The starting design was a nanobody of 119 residues, set against the FAD assembly factor SdhE from Methylococcaceae. It lay across a largely helical surface, touching it with all three CDR loops and a little framework. All structures and verdicts on binding here were predictions, untested by experiment.

Target: MSKTDKQLRWRCRRGSREMELMLMGYLEHGYQHAPAAVQTAFRRLLELPEDQLQRCLLGQQSGIDAELAALVQQIRTAFSAGA

Starting nanobody: QVQLQESGGGLVQAGGSLRLSCAASGSIFVIPDMGWYRQAPGKLRELVAAINLFRRTEYADSVKGRFTISRDNAKNTVYLQMNSLKAEDTAVYYCNANLAIDGSTVDYWGQGTQVTVSS

Computed backbone of the complex, before any changes:
């Protein structure tokens, strides 16, 4: 595990266990296989204020740009498991 | 748009094994949810196995312990290892990919691959 991966993993930690599982899960299974633009979007996602991040991942998605919204929608789709 | 290509179907004797593969192309994202469905003549299409990006899995009761779904996220590819095959497993197997497009979830389907289990 690289130092960059350890830093990103630490930044995925949150007070909400559900959010932490979503972010760490994406870091572990999606991030390394994503194009650079998507990797940059994930890093920007981790920098959002906690309340905005919670709304994006667990609530109504608002107040984020299209790049972040597209990524968040994929993470939410994966986490909810298909119907 | 996303295209799905299945491979690995065929004719096999009861008790035998097959491994299905399905590669997804046309998405910049690792596919959030992938799976296998099957349809036998005169029956409805039914879920066989599903796997999400986080590698959580779901199986139909009829295949638990015999079939294993897995994925390679680098290749956007899902696999179905089918062991201890029975005549009732005979069906067309369809790959499925589900992802978000413009705020809605969209299902993509492969053309299907025939699996025939002989006695």
């Amino acid at each position: 595990m690289s130092k960059t991966d350890k830093q990103l993993r630490w930044r995925c930690r949150r007070g909400s266990r559900e959010m932490e599982l979503m972010l760490m899960g994406y870091l572990e299974h999606g991030y390394q296989h994503a194009p650079a633009a998507v990797q940059t979007a994930f890093r920007r996602l981790l920098e959002l204020p906690e309340d905005q991040l919670q709304r994006c991942l667990l609530g109504q998605q608002s107040g984020i740009d299209a790049e972040l919204a597209a990524l968040v929608q994929q993470i939410r789709t994966a986490f909810s498991a298909g119907a | 748009q996303v295209q799905l290509q299945e491979s690995g179907g065929g004719l096999v004797q009861a008790g035998g094994s097959l491994r299905l593969s399905c590669a997804a192309s046309g998405s910049i994202f690792v596919i959030p949810d992938m799976g296998w469905y099957r349809q036998a003549p005169g029956k409805l299409r039914e879920l066989v196995a599903a796997i999400n990006l986080f590698r959580r899995t779901e199986y139909a009761d009829s295949v638990k312990g015999r079939f294993t779904i897995s994925r390679d996220n680098a290749k956007n590819t899902v696999y179905l290892q089918m062991n201890s095959l029975k005549a009732e497993d005979t069906a067309v197997y369809y790959c499925n990919a589900n992802l978000a497009i413009d705020g809605s979830t969209v299902d993509y389907w492969g053309q299907g691959t025939q699996v025939t289990v002989s006695s």

Numbering runs sequentially along each chain, without an antibody scheme. In CDR1, Phe29 nestled among the target's Val38, Ala70, Leu71 and Gln74. In CDR2, Leu53 and Phe54 bridged the target's His29 and Ala78, while CDR3 offered backbone hydrogen bonds to its Gln73 and Gln74. Every mutation was in the nanobody, and each step was built on, and compared with, the best design so far.

The first step made Leu53→Met and Ile101→Val, and the modelled interface deteriorated sharply. Leu53 in CDR2 had rested against the target's Tyr26, His29 and Ala78, whereas Ile101 in CDR3 had no lasting contact. The variant could not be placed reliably, so its contacts could not explain why such mild changes cost so much.

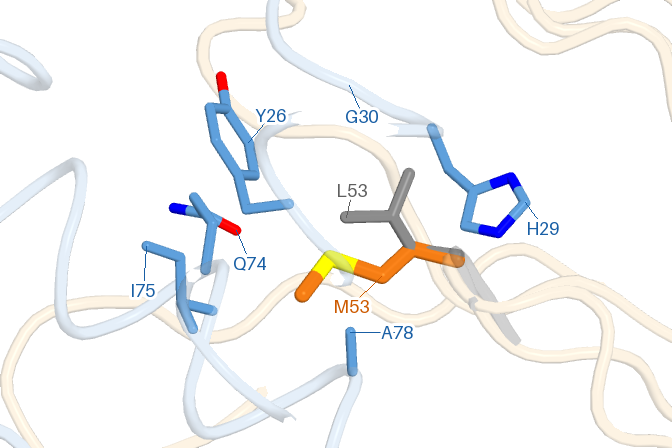
Leu53→Met overlaid on the earlier pose near Tyr26, His29 and Ala78, with the old side chain gray, the new one orange and target residues blue. Dashes in these pictures mark polar contacts in a single prediction; some don't hold up in repeat predictions, and the text doesn't count them.

Next came Arg55→His, Asp102→Thr and Gly103→Ser, with a steep deterioration. Arg55 had hydrogen-bonded to the target's His29, and Gly103's backbone to its Gln73, which Asp102 only grazed. No dependable pose emerged; histidine may have lacked arginine's reach.

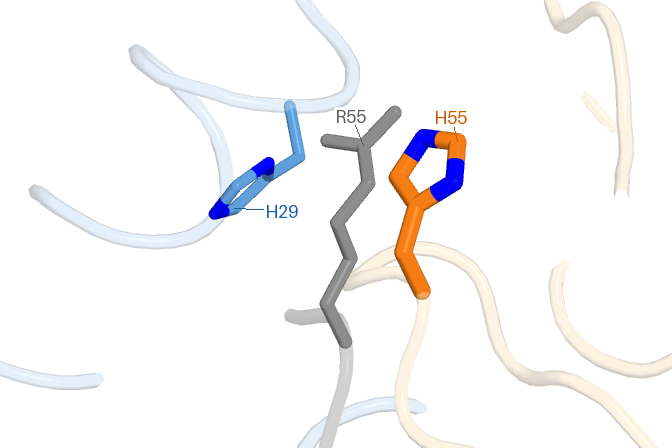
Arg55→His beside the target's His29.

With Val30→Met and Asp102→Glu, the modelled interface again deteriorated badly. The old residues had only brushed the target, Val30 at Gly30 and His33, Asp102 at Gln73. Both replacements were longer, but with the binding position uncertain, the cause stayed unclear.

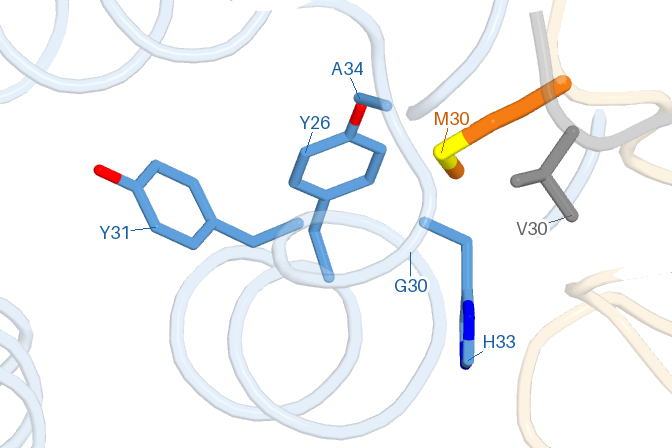
Val30→Met overlaid on the earlier pose near the target's Gly30 and His33.

Pro32→His with Asn52→Ala brought another large deterioration. Pro32 had sat against the target's Gln74, Thr77 and Ala78, and Asn52 had hydrogen-bonded to the Ala78 backbone. Alanine's side chain cannot make that bond, and histidine lacks proline's rigidity; either might explain the failure to settle.

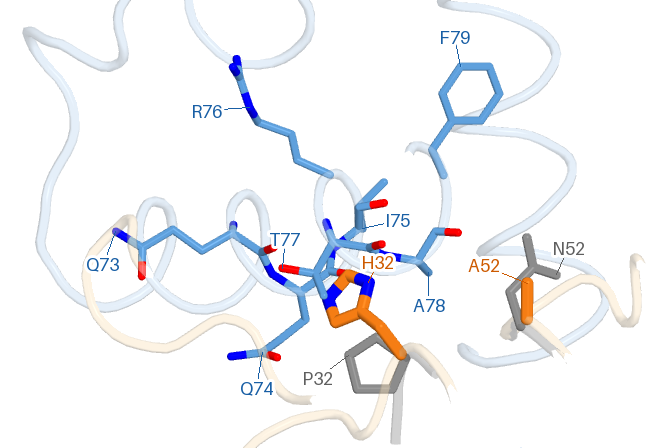
Pro32→His and Asn52→Ala overlaid on the earlier pose near the target's Gln74, Thr77 and Ala78.

Leu53→Gln, Arg55→Met and Asn98→Ile left the modelled interface far poorer, with no trustworthy pose. Glutamine brought polarity to leucine's site beside the target's Tyr26, and methionine could not reproduce arginine's hydrogen bond to His29. Asn98 had merely skimmed Thr77.

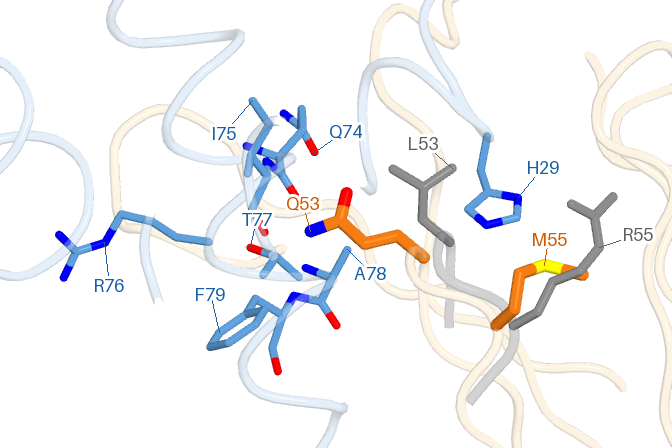
Leu53→Gln and Arg55→Met overlaid on the earlier pose near the target's His29 and Ala78.

The following step made Ala100→Gly and Thr105→Ile in CDR3, and the modelled interface improved. Gly100 gave up alanine's contact with the target's Gln73 but kept the backbone hydrogen bond to Gln74. Ile105, like threonine, only grazed Thr77, while the nanobody's Asp33 gained contact with the target's Ala81. Glycine's flexibility perhaps eased the loop's fit, though neither mutation was tested alone. Both were carried forward.

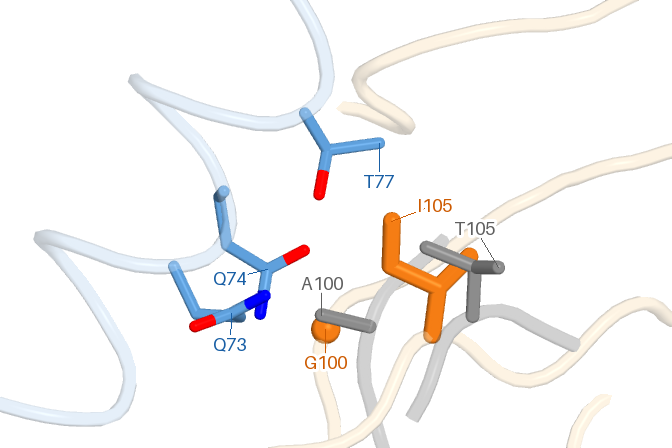
Ala100→Gly and Thr105→Ile beside the target's Gln73, Gln74 and Thr77.

On that new background, Ile28→Glu, Phe54→Tyr and Ser104→Val caused a severe deterioration and left the pose undetermined. Glutamate put a charge where Ile28 had met the target's nonpolar Val38. Tyrosine added a hydroxyl to a ring seated among Gly25, His29, Ala78 and Phe79, possibly crowding it. Ser104 had made no consistent contact.

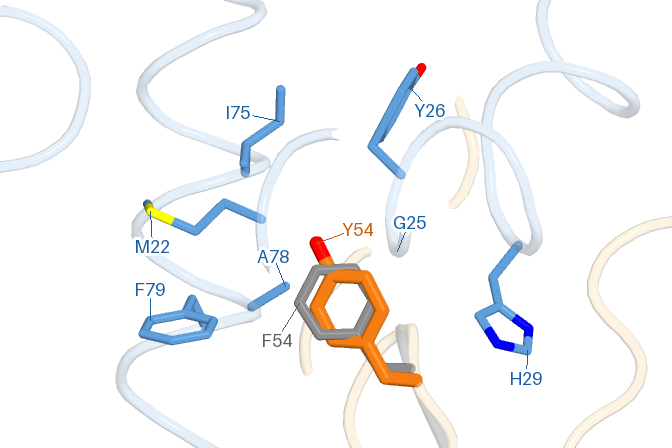
Phe54→Tyr overlaid on the earlier pose among the target's Gly25, His29, Ala78 and Phe79.

Then came Asp33→Val, Leu53→Met and Ile101→Val, and the modelled interface improved greatly. Val33 in CDR1 kept aspartate's contact with the target's Ala81 and added Thr77, whose methyl groups plausibly suited a nonpolar neighbour better than a charged one. Met53 retained leucine's contacts with Tyr26, His29 and Ala78, and Val101 still just brushed Gln73.

Those latter two mutations had fared badly in the first step. That made Val33 a tempting explanation, but CDR3 had also changed in between, so the credit could not be assigned. All three entered the best design so far.

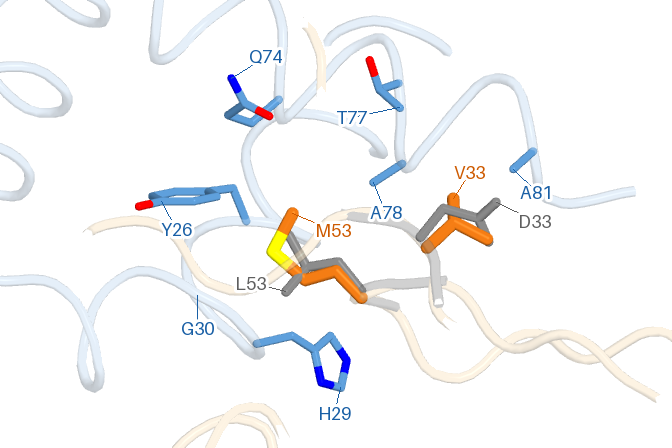
Leu53→Met and Asp33→Val near the target's Tyr26, His29, Thr77, Ala78 and Ala81.

After Phe29→Tyr, Arg56→Leu and Gly100→Leu, the modelled interface deteriorated heavily, and no reliable placement remained. A hydroxyl may have been unwelcome in Phe29's site by the target's Val38 and Leu71, or leucine may have disturbed Gly100's backbone bond to Gln74. Arg56 had hardly reached Gly82.

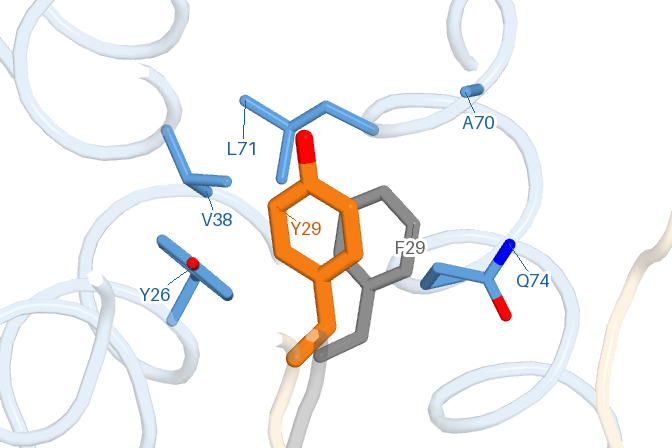
Phe29→Tyr overlaid on the earlier pose near the target's Val38, Ala70, Leu71 and Gln74.

Ile28→Pro and Phe29→Met produced a large deterioration too. Pro28 left the target's Val38 and only skimmed Pro35, while Met29 kept Val38, Leu71 and Gln74 but lost Ala70. The nanobody's Val30 and Met53 shifted toward Gln74, away from the target's Gly30 and His29 respectively, and Gly100 lost its hydrogen bond. Changing CDR1 seemed to have unsettled all three loops.

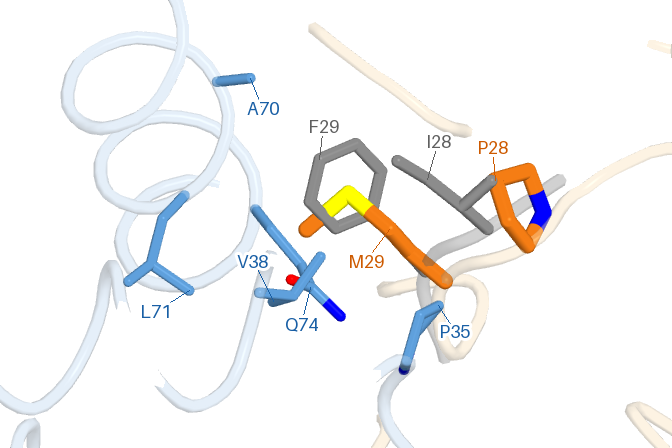
Phe29→Met and Ile28→Pro near the target's Pro35, Val38, Ala70 and Leu71.

When Phe29→Leu was paired with Phe54→Tyr, the modelled interface deteriorated drastically, leaving no credible pose. Leucine offered less surface to the target's Val38 and Leu71, and tyrosine again brought a hydroxyl to the site by Gly25 and Phe79. Either could have been responsible.

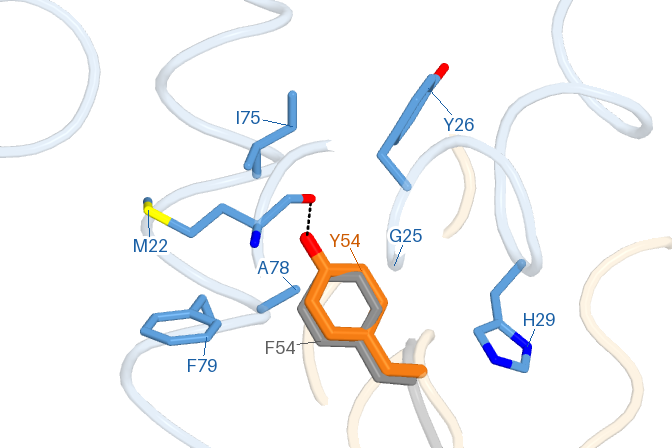
Phe54→Tyr near the target's Gly25, His29, Ala78 and Phe79.

A steep deterioration followed Phe29→Ser, Pro32→Asn and Asn52→Leu. Polar side chains replaced the rings that had flanked the target's Gln74, and leucine could not supply Asn52's hydrogen bond to Ala78. With so much altered, the nanobody found no convincing position.

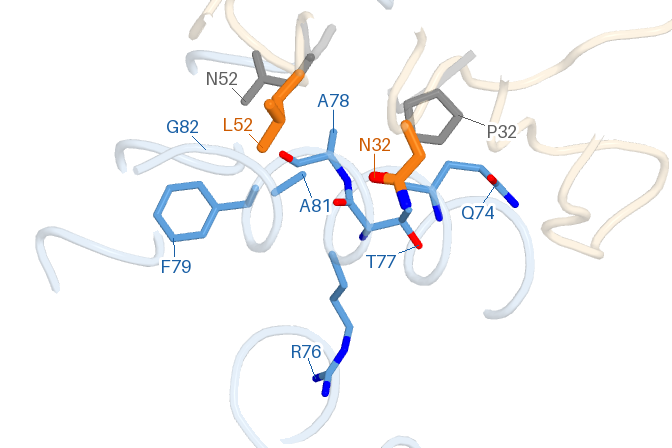
Pro32→Asn and Asn52→Leu overlaid on the earlier pose near the target's Gln74, Thr77 and Ala78.

Ile28→Leu and Arg56→Lys made the modelled interface much worse. Lys56 gained a backbone partner for hydrogen bonding in the target's loop residue Gly82, which arginine had only grazed. But Leu28 slipped from Val38 to a faint touch on Pro35, and Met53, Gly100 and Ile105 lost their holds on the target's His29, Gln74 and Thr77. The new bond apparently could not offset those losses.

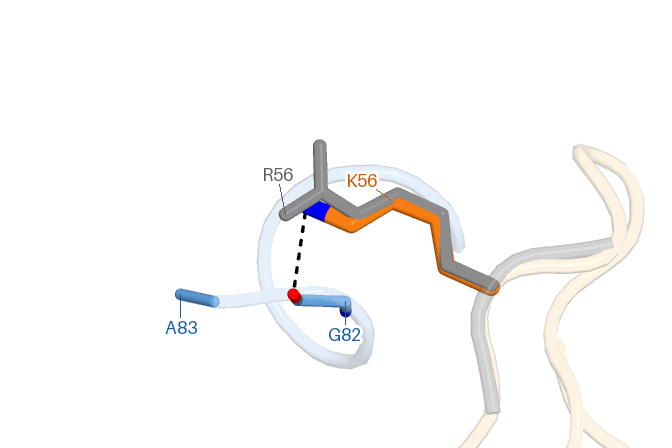
Arg56→Lys beside the target's Gly82 and Ala83.

With Ile28→Ala, Pro32→Phe and Gly100→Tyr, the deterioration was again severe and the pose unresolved. Alanine shortened the side chain that had reached the target's Val38. Two aromatic rings replaced compact residues lying against the helix at Gln74, where there was probably little room.

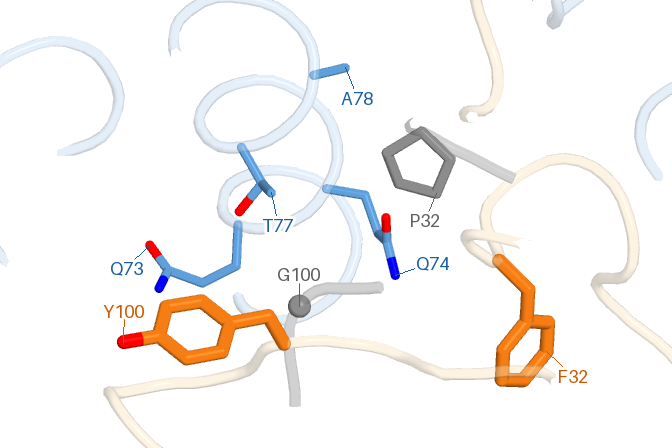
Gly100→Tyr and Pro32→Phe beside the target's Gln73, Gln74, Thr77 and Ala78.

The modelled interface deteriorated substantially under Asn52→Gln and Leu99→Gln. Gln52 lost the hydrogen bond to the target's Ala78, only brushing Ala78, Phe79 and Ala81, which suggested that the amide needed asparagine's shorter reach. Gln99 kept a faint touch on Gln74 but none on Thr77. The nanobody's Phe54 gained contact with Tyr26, to no avail.

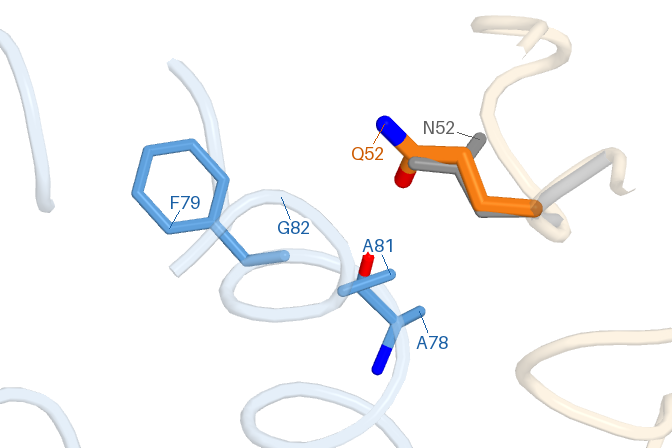
Asn52→Gln near the target's Ala78, Phe79 and Ala81.

Ile28→Gly, Met53→Phe and Gly103→Leu led to a major deterioration, with no secure placement. Glycine left no side chain to meet the target's Val38. Phenylalanine may have been too bulky between Tyr26, His29 and Ala78, and leucine may have constrained the backbone that had bonded to Gln73.

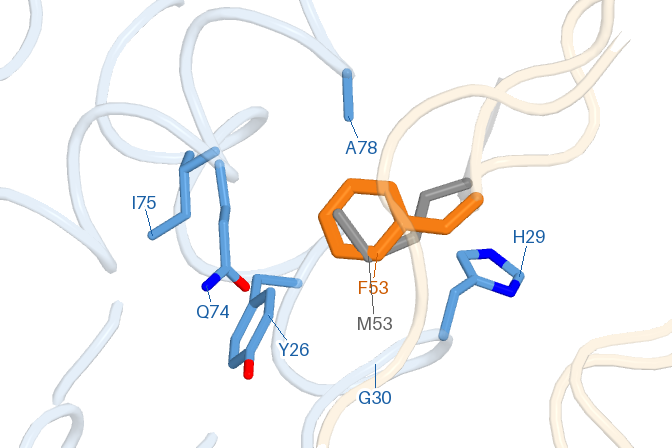
Met53→Phe among the target's Tyr26, His29 and Ala78.

For Met53→Val, Leu99→Arg and Asp102→Tyr, the modelled interface deteriorated greatly and the pose was uncertain. Valine was perhaps too short to span the target's Tyr26, His29 and Ala78. Arginine added charge where Leu99 had skimmed Gln74 and Thr77, and tyrosine replaced an aspartate whose backbone by now bonded to Gln73.

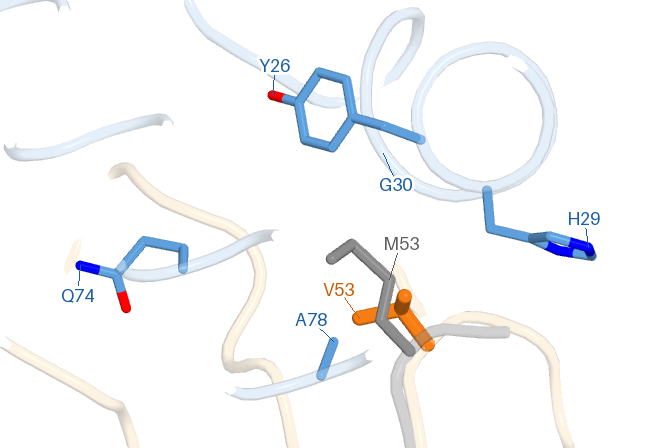
Met53→Val overlaid on the earlier pose near the target's Tyr26, His29 and Ala78.

Arg56→Tyr, Leu99→His and Gly100→Leu also brought a sharp deterioration. Arg56 and Leu99 had been marginal contacts, whereas Gly100 had bonded to the target's Gln74. Bulk at position 100 was again a suspect, though no reliable pose was available to check.

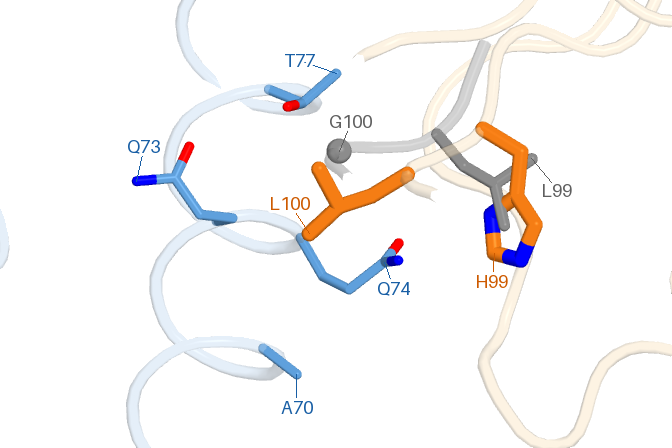
Gly100→Leu and Leu99→His near the target's Gln73, Gln74 and Thr77.

With Asn52→Tyr and Asp102→Asn, the modelled interface deteriorated by a wide margin. Tyr52 still leaned on the target's Ala78 but lost the hydrogen bond, and Asn102 lost the backbone bond to Gln73. Phe54 gained contact with the target's Tyr26 while Ile105 left Thr77, a poor exchange, it seemed, for the polar anchors.

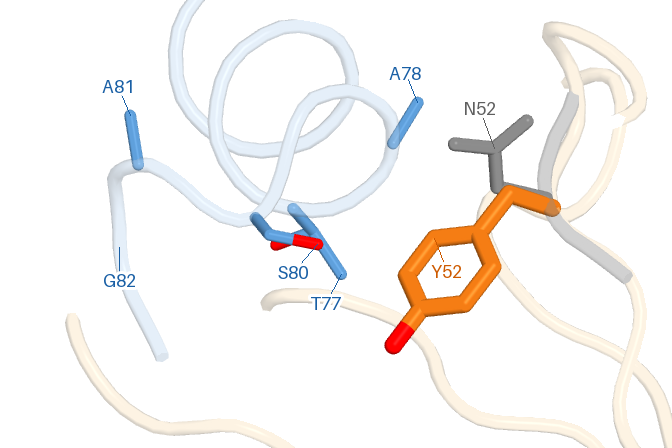
Asn52→Tyr near the target's Thr77, Ala78 and Ala81.

The best design overall came from the eighth step and carried Asp33→Val, Leu53→Met, Ala100→Gly, Ile101→Val and Thr105→Ile. Its modelled interface was far better than the starting one, although the prediction was only moderately confident.

Final nanobody: QVQLQESGGGLVQAGGSLRLSCAASGSIFVIPVMGWYRQAPGKLRELVAAINMFRRTEYADSVKGRFTISRDNAKNTVYLQMNSLKAEDTAVYYCNANLGVDGSIVDYWGQGTQVTVSS

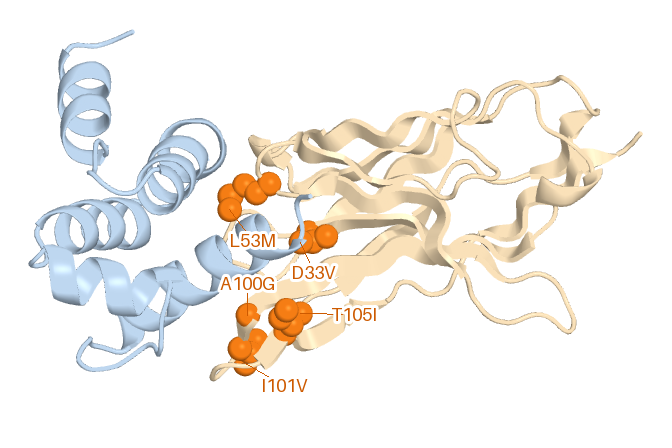
The whole final complex, with the target pale blue, the nanobody pale orange and side chains that differ from the start as orange spheres.

Because mutations always came in groups, the preferences at single positions remained inferences. In CDR1, the predictions favored Ile28 and Phe29 on the target's nonpolar patch around Val38, with compact, nonpolar Pro32 and Val33 along the helix from Gln74 to Ala81. In CDR2, they favored Asn52's short amide at the Ala78 backbone, a flexible hydrophobic Met53 and an unsubstituted Phe54 ring between His29 and Ala78, and Arg55 bonding to His29. Framework Asn73 and Ala74 supported that side at the target's His29 and His33.

In CDR3, the favored arrangement was glycine at 100 and 103 with Asp102, giving backbone hydrogen bonds to the target's Gln73 and Gln74, and Ile105 against Thr77. The predictions argued against bulk at those glycines or at Pro32, hydroxyls on either phenylalanine, and any peripheral contact gained at the expense of Ile28's packing or Asn52's hydrogen bond.